# Substitutions in a nanobody against a DUF4031 domain protein

The starting design was a nanobody (VHH) modelled against a DUF4031 domain-containing protein from Alphaproteobacteria.

Target sequence: MTVYVDDVQHKFRHMTMCHMWADTLAELLAMARRIGVQPKWLQQPPKASWVHFDISLGKKDLARKYGAVLTDKFGPVEHLAKLDIASGDLERVKYGQAKLQQVAAARALRSADQ

Starting nanobody: EVQLVESGGGLVQPGGSLRLSCAASGFSVNKHPISWVRQAPGKGLEWIGRIRSDGSIKYNPSLKSLVTISRDNSKNTLYLQMNSLRAEDTATYYCARLEEEETRDLTDFTVYWGQGTTVTVSS

The two are predicted to dock like this:
Amino acid sequence: MTVYVDDVQHKFRHMTMCHMWADTLAELLAMARRIGVQPKWLQQPPKASWVHFDISLGKKDLARKYGAVLTDKFGPVEHLAKLDIASGDLERVKYGQAKLQQVAAARALRSADQ
Amino acid sequence: EVQLVESGGGLVQPGGSLRLSCAASGFSVNKHPISWVRQAPGKGLEWIGRIRSDGSIKYNPSLKSLVTISRDNSKNTLYLQMNSLRAEDTATYYCARLEEEETRDLTDFTVYWGQGTTVTVSS
């Protein structure tokens, strides 16, 4: 059972934010409660394209202390690709496999730009 | 339409040299960072080096003594010169461009690369 955070730093008002997601909604909500993020801030379809929280860097540090796994900014697409593959639908599996190849390539190229 | 087409691969003896080409269309090679990467059989992608729009080049430290990246803007083409080739340099070589847009919802991105060009180093 795993909760993840990425290394994105997007601005919202005076805060810097990243994404937090998990293997299951129950794990995500449990971590949110533990780090003091209210459930009402959950992002999910149709208003967002995927299930996640936007959390401040301070909340990211706290989630990391409680065992959240740090990923890069491509982690959310990797997560969605894995969900598509796990669906077992042939078109979704094909799409998800193609996205994982794109993630691997993006990671190889991003390490070059450090 | 953005396209990258790699060429110049082939069979070469250990110790030999080879120059690979990356022909770009749909964009100018001097306006975007472009990388060379390779994939040996059964292995993951390995980054070789990158040239930025300003002409600055960065190499993978483990490959720096073996490779040289250059760019010909008039032909819209990048080159990878490889020297002192070894059996472990056997791979498919790609040039690639990463385009990304970080948004609050999801990081959007596309990697543009071609079918690659295969280099086989064998005696």

The nanobody's CDR3 supplied most of the interface, lying across target helices around F74–L80 and Q102–L109 and reaching the target loop at S49 and W50. In CDR2, R50 and R52 formed salt bridges with target D113, while framework residues L45, W47 and W113 rested against the target's A105–A112 stretch.

All structures were predicted, and the binding outcomes were computed from them rather than measured. Each mutant was built on the best design so far, called the template, and compared with it. Substitutions always refer to the binder, and numbering is sequential along each chain rather than by an antibody scheme.

## 1. R50N/L98F/D105S

Binder R50 paired with target D113, L98 touched target A106 and L109, and D105 hydrogen-bonded to target S49 and W50. The mutant's predicted interaction lost strength against the template. N50 made only a hydrogen bond to target D113, and the binder's R52 salt bridge also disappeared. F98 shifted toward target F74 and R110, while S105 lost target S49. Reduced charge pairing may have contributed, although no substitution was isolated.

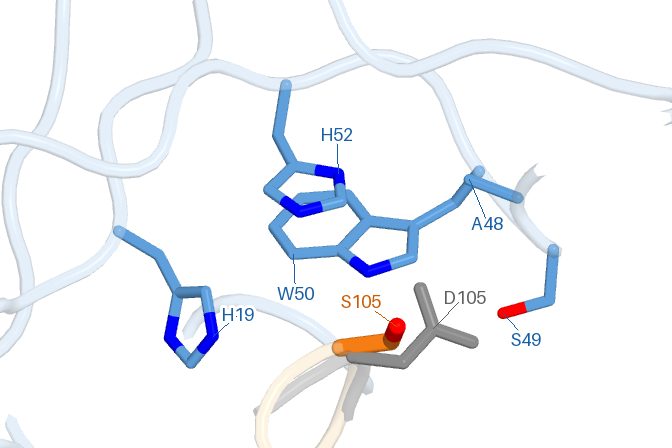
D105S, with the old side chain gray, the new one orange, and target residues including S49 and W50 blue. The close-ups each come from a single predicted structure, whose polar contacts are dashed; only those that persist from model to model count as bonds in the text.

## 2. K58T/D105L

In CDR2, K58 only grazed target A112 and Q114, whereas D105 in CDR3 bonded to the target's S49 loop. K58T/D105L was predicted to impair binding severely. The mutant could not be placed reliably, leaving its contacts unknown. Leucine cannot form side-chain hydrogen bonds, a possible handicap beside that loop.

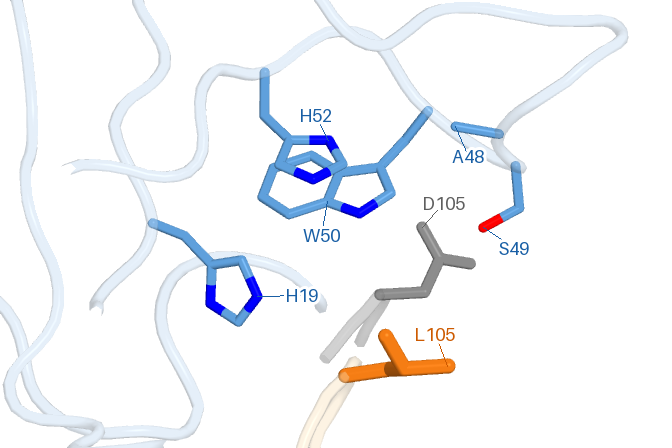
D105L with target A48, S49 and W50.

## 3. L106T/T107V/T110Y

Within CDR3, L106 nestled among target W50, P76, V77 and L80, T107 touched target K73, and T110 skimmed target Q102. The computed classification was affinity-neutral, and the template was retained. T106 kept only target W50, but V107 added target F74 and Y110 settled against target Q102. The new packing may have offset what the smaller threonine gave up.

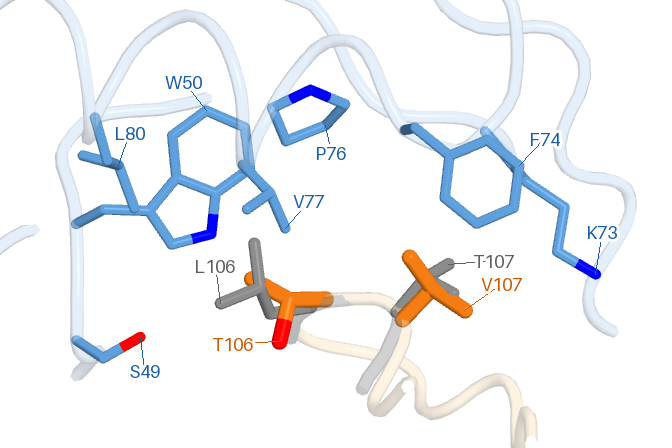
L106T/T107V with target W50, K73, F74 and V77.

## 4. K58Q/L98W/T103N

Binder L98 lay against target A106 and L109, while K58 lightly touched target A112 and Q114, and T103 brushed target H10. The predicted verdict was that binding worsened. Q58 bonded to the backbone of target A112, W98 met target K73, F74 and L109, and N103 had no stable partner. Binder R52 and E102 lost their salt bridges, as in mutant 1, suggesting that a ring at position 98 disturbed the surrounding fit.

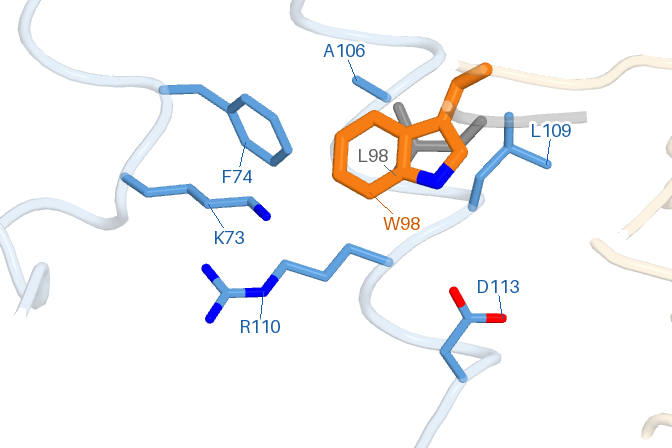
L98W with target K73, F74, A106 and L109.

## 5. K58H/L98Q

The peripheral binder K58 was replaced together with L98, the partner of target A106 and L109. Adding K58H/L98Q was expected to make binding much weaker. No dependable binding arrangement emerged. Placing a polar amide against that nonpolar helix face was plausibly costly, though the histidine's effect could not be separated.

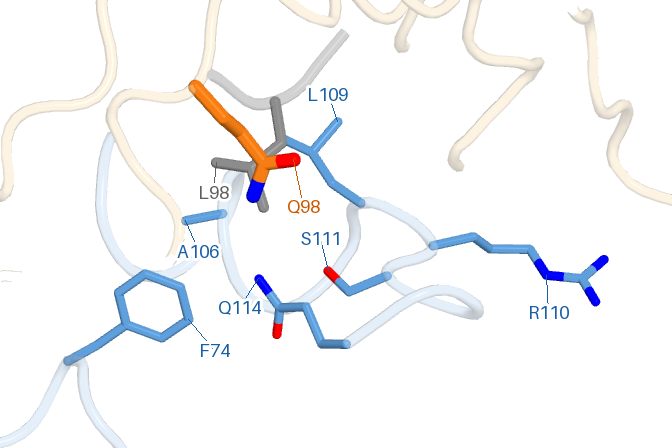
L98Q with target F74, A106 and L109.

## 6. A96K/L98I/L106F

Binder A96 and L98 both touched target L109, and L106 occupied the patch around target W50 and V77. Relative to the template, these substitutions seemed to strongly disfavor the modelled complex. Its geometry was too uncertain to assign contacts. A long charged side chain, altered branching or an added ring could each have spoiled the fit.

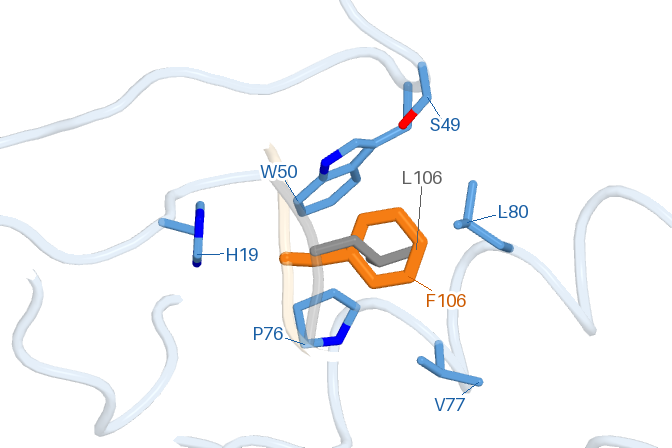
L106F with target W50, P76, V77 and L80.

## 7. L106A/V111Y

Binder L106 covered the target's W50 patch, while V111, late in CDR3, touched target A105, A106 and L109 and made a backbone hydrogen bond to target Q102. The predicted interaction lost much of its strength, and no orientation could be trusted. Since threonine had been tolerated at 106, shortening that residue was an incomplete explanation, and crowding by Y111 may have mattered.

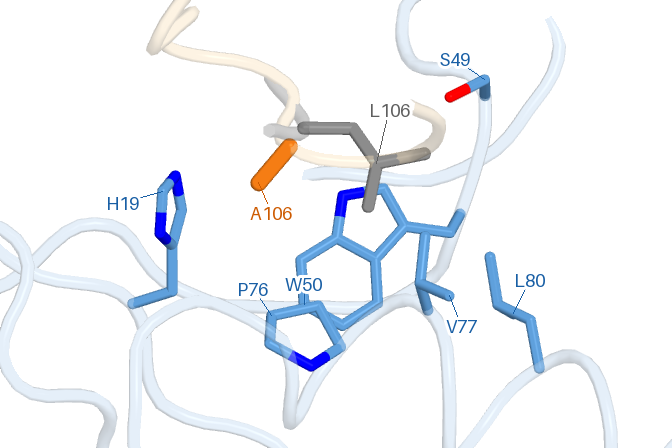
L106A with target W50, P76, V77 and L80.

## 8. D105V/V111G

Binder D105 engaged target S49 and W50, and V111 sat on the target helix at A105, A106 and L109. D105V/V111G was predicted to impair binding greatly. The complex had no well-defined arrangement. Valine removed a polar group and glycine removed a packing side chain, so two separate attachments may have suffered together.

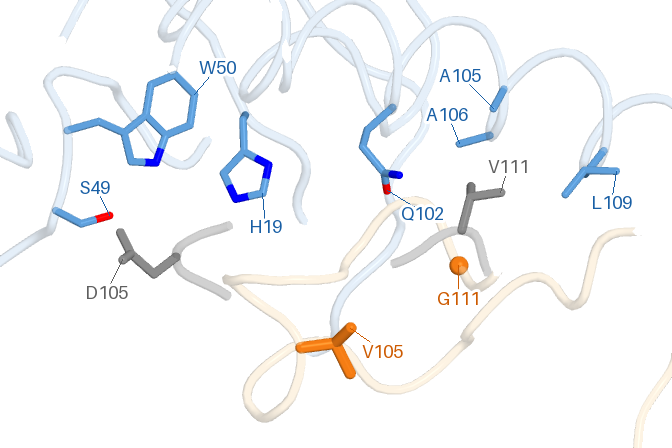
D105V/V111G laid onto the template's pose, with target S49, W50, A105 and L109.

## 9. E100I/R104D

In CDR3, E100 formed a salt bridge with target K73, while R104 touched target H10 and bonded through its backbone to target H19. The mutant was classed as affinity-neutral in the prediction and was not carried forward. I100 contacted target K73 and F74, D104 kept only the backbone bond, and L98 gained target R110. Nonpolar packing apparently compensated for the lost interactions.

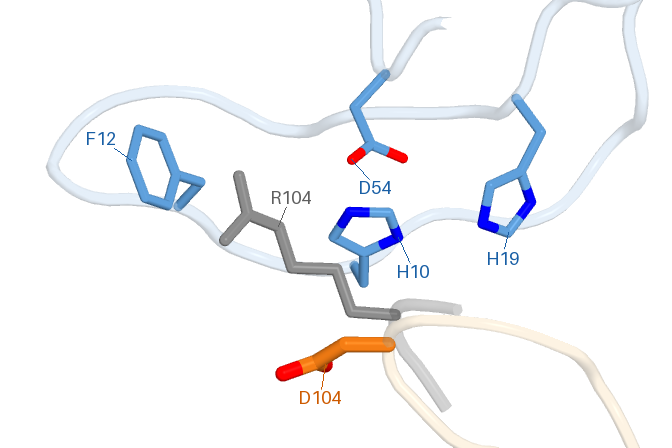
R104D with target H10, H19 and D54.

## 10. E102R/D105T/F109M

Binder E102 paired with target K73, D105 bonded to the target's S49 loop, and F109 lay among target F74, V77, Q102, V103 and A106. Predicted binding held steady, leaving the template unchanged. R102 lost the salt bridge, but T105 still hydrogen-bonded to target S49 and W50. M109 preserved most of the packing and added a backbone bond to target K99. Threonine and methionine probably retained enough of the original chemistry.

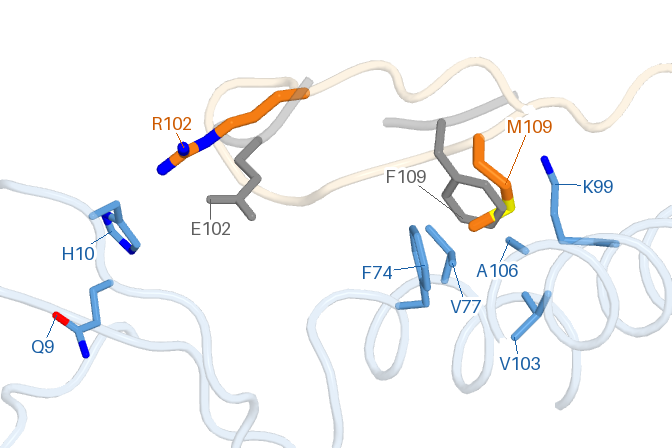
F109M/E102R with target H10, F74, V77 and K99.

## 11. R97L/E100I/R104P

Binder R97 scarcely reached target L109, E100 paired with target K73, and R104 contacted target H10 and H19. Adding these substitutions was expected to make binding tighter, and the mutant became the template. L97 remained marginal, I100 lay against target F74, and P104 kept both histidine contacts. Because E100I also appeared in the neutral mutant 9, the difference pointed to positions 97 and 104. Proline may have stiffened CDR3, but the contacts alone did not explain the gain.

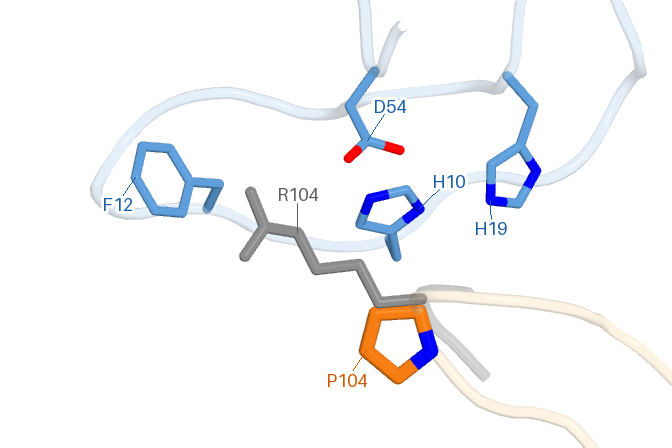
R104P with target H10, F12 and H19.

## 12. P33K/V111I

P33 in CDR1 had no consistent target contact, while binder V111 touched target A105, A106 and L109. Relative to the template, P33K/V111I seemed to favor complex formation in the prediction, and both substitutions were carried forward. K33 formed a salt bridge with target D113. I111 retained the helix packing but lost the backbone bond to target Q102, and binder I100, D108 and F109 gained packing. Added charge pairing and a fuller nonpolar fit could both have helped.

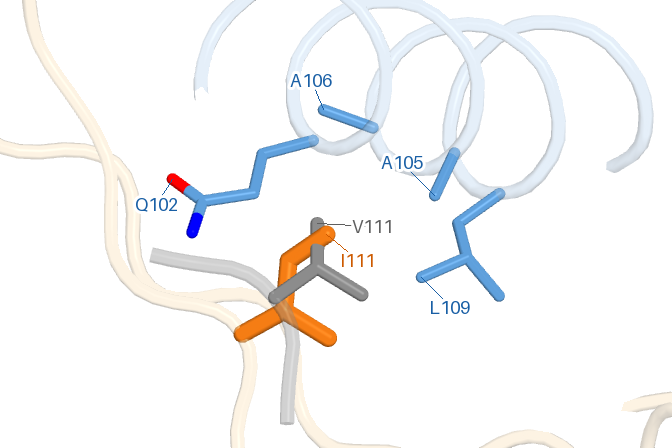
V111I with target Q102, A105, A106 and L109.

## 13. V29L/E99D/T107V

Neither V29 in CDR1 nor E99 in CDR3 persistently touched the target, while T107 rested on target K73. The predicted interaction kept about the strength of the template, which was retained. L29 and D99 remained uninvolved, and V107 still touched target K73. These conservative substitutions apparently left the interface intact.

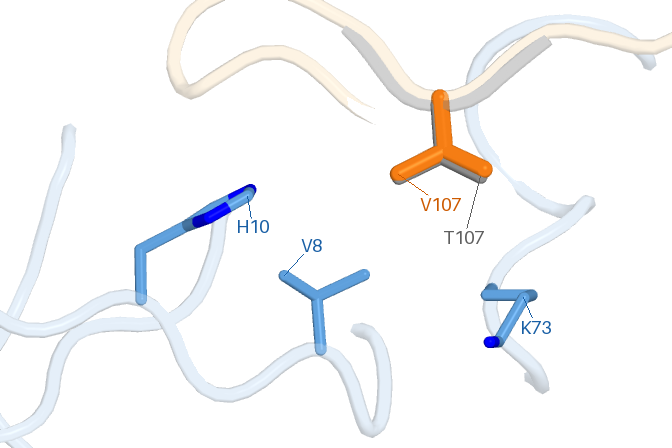
T107V with target V8, H10 and K73.

## 14. K33R/I100F/D105L

Binder K33 paired with target D113, I100 touched target K73 and F74, and D105 bonded to target H19, S49 and W50. K33R/I100F/D105L was predicted to impair binding sharply. R33 kept the salt bridge but approached the like-charged target R110, and F100 kept the same partners. L105 lost the bonds to target H19 and W50, and binder E102 lost its salt bridge. Charge repulsion and a disturbed loop contact were both plausible causes, the latter consistent with mutants 2 and 8.

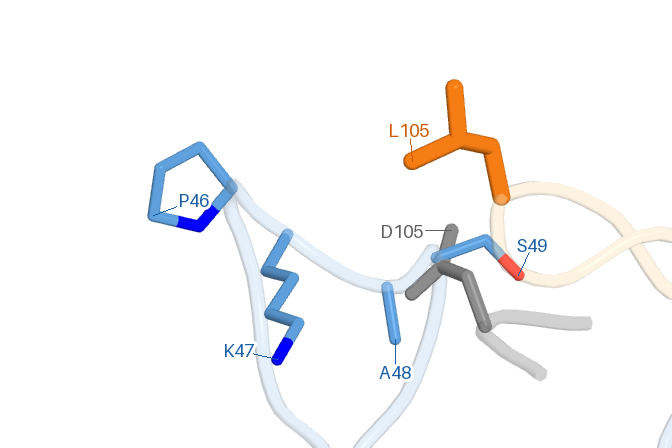
D105L with target P46, K47, A48 and S49, the template laid onto the mutant's pose.

## 15. S35T/E102D/D108G

S35 in CDR1 grazed target L109, and binder E102 paired with target K73. In this template, D108 in CDR3 touched target V77 and formed a salt bridge with target K99. The computed verdict was that binding worsened. T35 gained packing against target L109 and D102 kept its salt bridge, but G108 lost both partners. That loss, perhaps with glycine's added flexibility, was the likeliest cause.

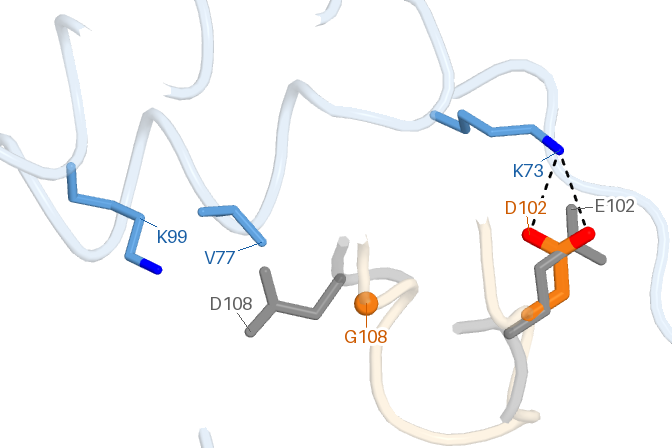
E102D/D108G with target K73, V77 and K99.

## 16. D108K/F109I

Binder D108 paired with target K99, and F109 spanned the target helices from F74 and V77 to V103 and A106. Adding D108K/F109I was expected to make binding weaker. K108 found no lasting partner, and I109 reached only target F74 and Q102. Charge reversal near a target lysine and reduced packing could each have accounted for the decline.

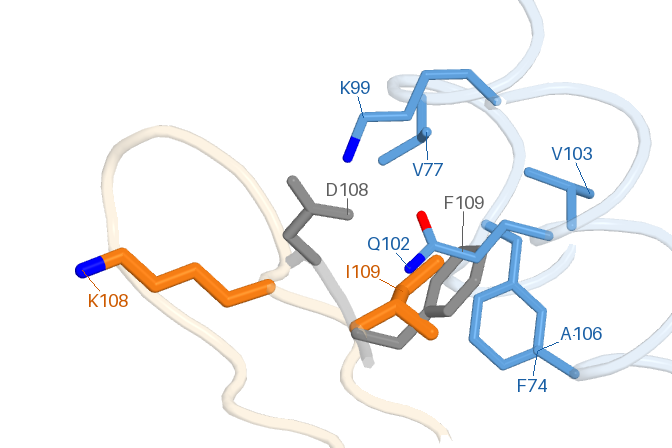
F109I/D108K with target F74, V77, K99 and Q102.

## 17. R50K/L98F

Binder R50 paired with target D113, and L98 touched target A106 and L109. Relative to the template, R50K/L98F seemed to strongly disfavor the modelled complex. K50 kept the salt bridge and F98 added target F74, but binder R52 lost its bridge to target D113, and binder A96 and I100 lost packing. The substitutions may have displaced their neighbors while keeping their own contacts.

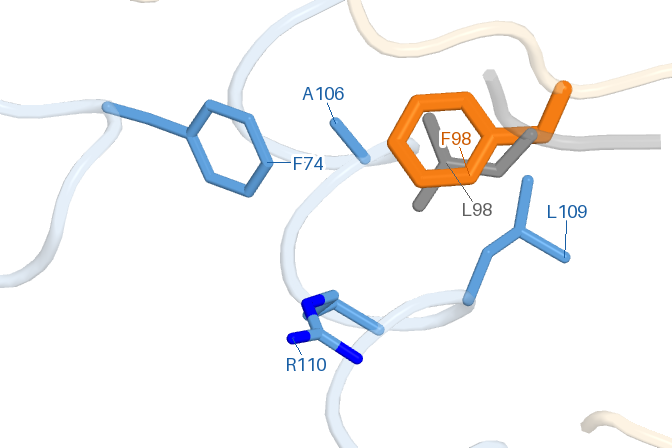
L98F with target F74, A106 and L109.

## 18. R50K/E102H/D108G

Binder R50, E102 and D108 formed salt bridges with target D113, K73 and K99, respectively. The predicted interaction lost a great deal of strength against the template. K50 and G108 made no stable contacts, H102 only brushed target K73, and the binder's R52 bridge again disappeared. The combined loss of charge pairing probably explained the result.

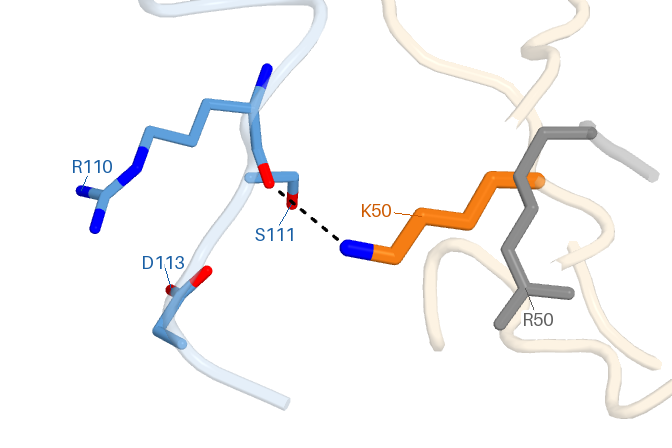
R50K with target R110, S111 and D113.

## The final design and what the target favored

The best design was mutant 12, which carried P33K/R97L/E100I/R104P/V111I. It had a confidently modelled interface and far better predicted binding than the start.

Final nanobody: EVQLVESGGGLVQPGGSLRLSCAASGFSVNKHKISWVRQAPGKGLEWIGRIRSDGSIKYNPSLKSLVTISRDNSKNTLYLQMNSLRAEDTATYYCALLEIEETPDLTDFTIYWGQGTTVTVSS

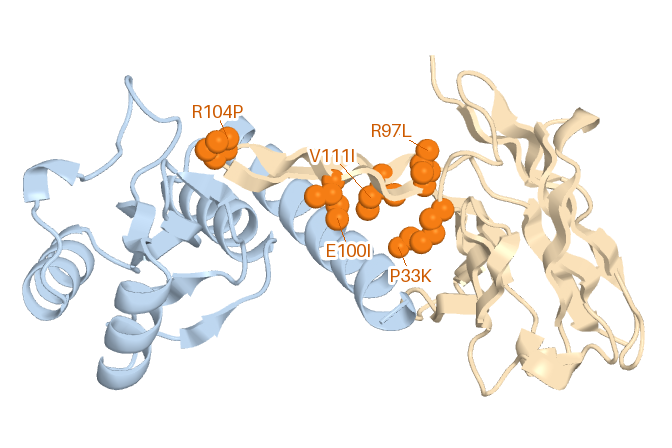
The final complex, with the target pale blue, the binder pale orange and side chains that differ from the start as orange spheres.

The predictions favored a nonpolar CDR3 surface against the target helices, built from binder A96, L98, I100, L106, F109 and I111. Leucine appeared best suited to position 98, since every mutant replacing it fared worse, although always with other substitutions present. Position 109 accepted phenylalanine or methionine, 111 valine or isoleucine, and 106 tolerated threonine when neighboring residues added packing.

Around that surface, the predictions favored complementary charges: binder K33, R50 and R52 around target D113, and binder D108 opposite target K99. The binder's E100 and E102 salt bridges to target K73 each appeared dispensable. Binder position 105 suited aspartate or threonine, which hydrogen-bonded to target S49, and proline at 104 preserved the contacts with target H10 and H19.

Because substitutions were tested in combination, these preferences remained inferences. On that evidence, the predictions favored keeping arginine at binder position 50 and the acid at 108, and avoiding aromatic or polar residues at 98, nonpolar residues at 105, and glycine or a bulky ring at 111.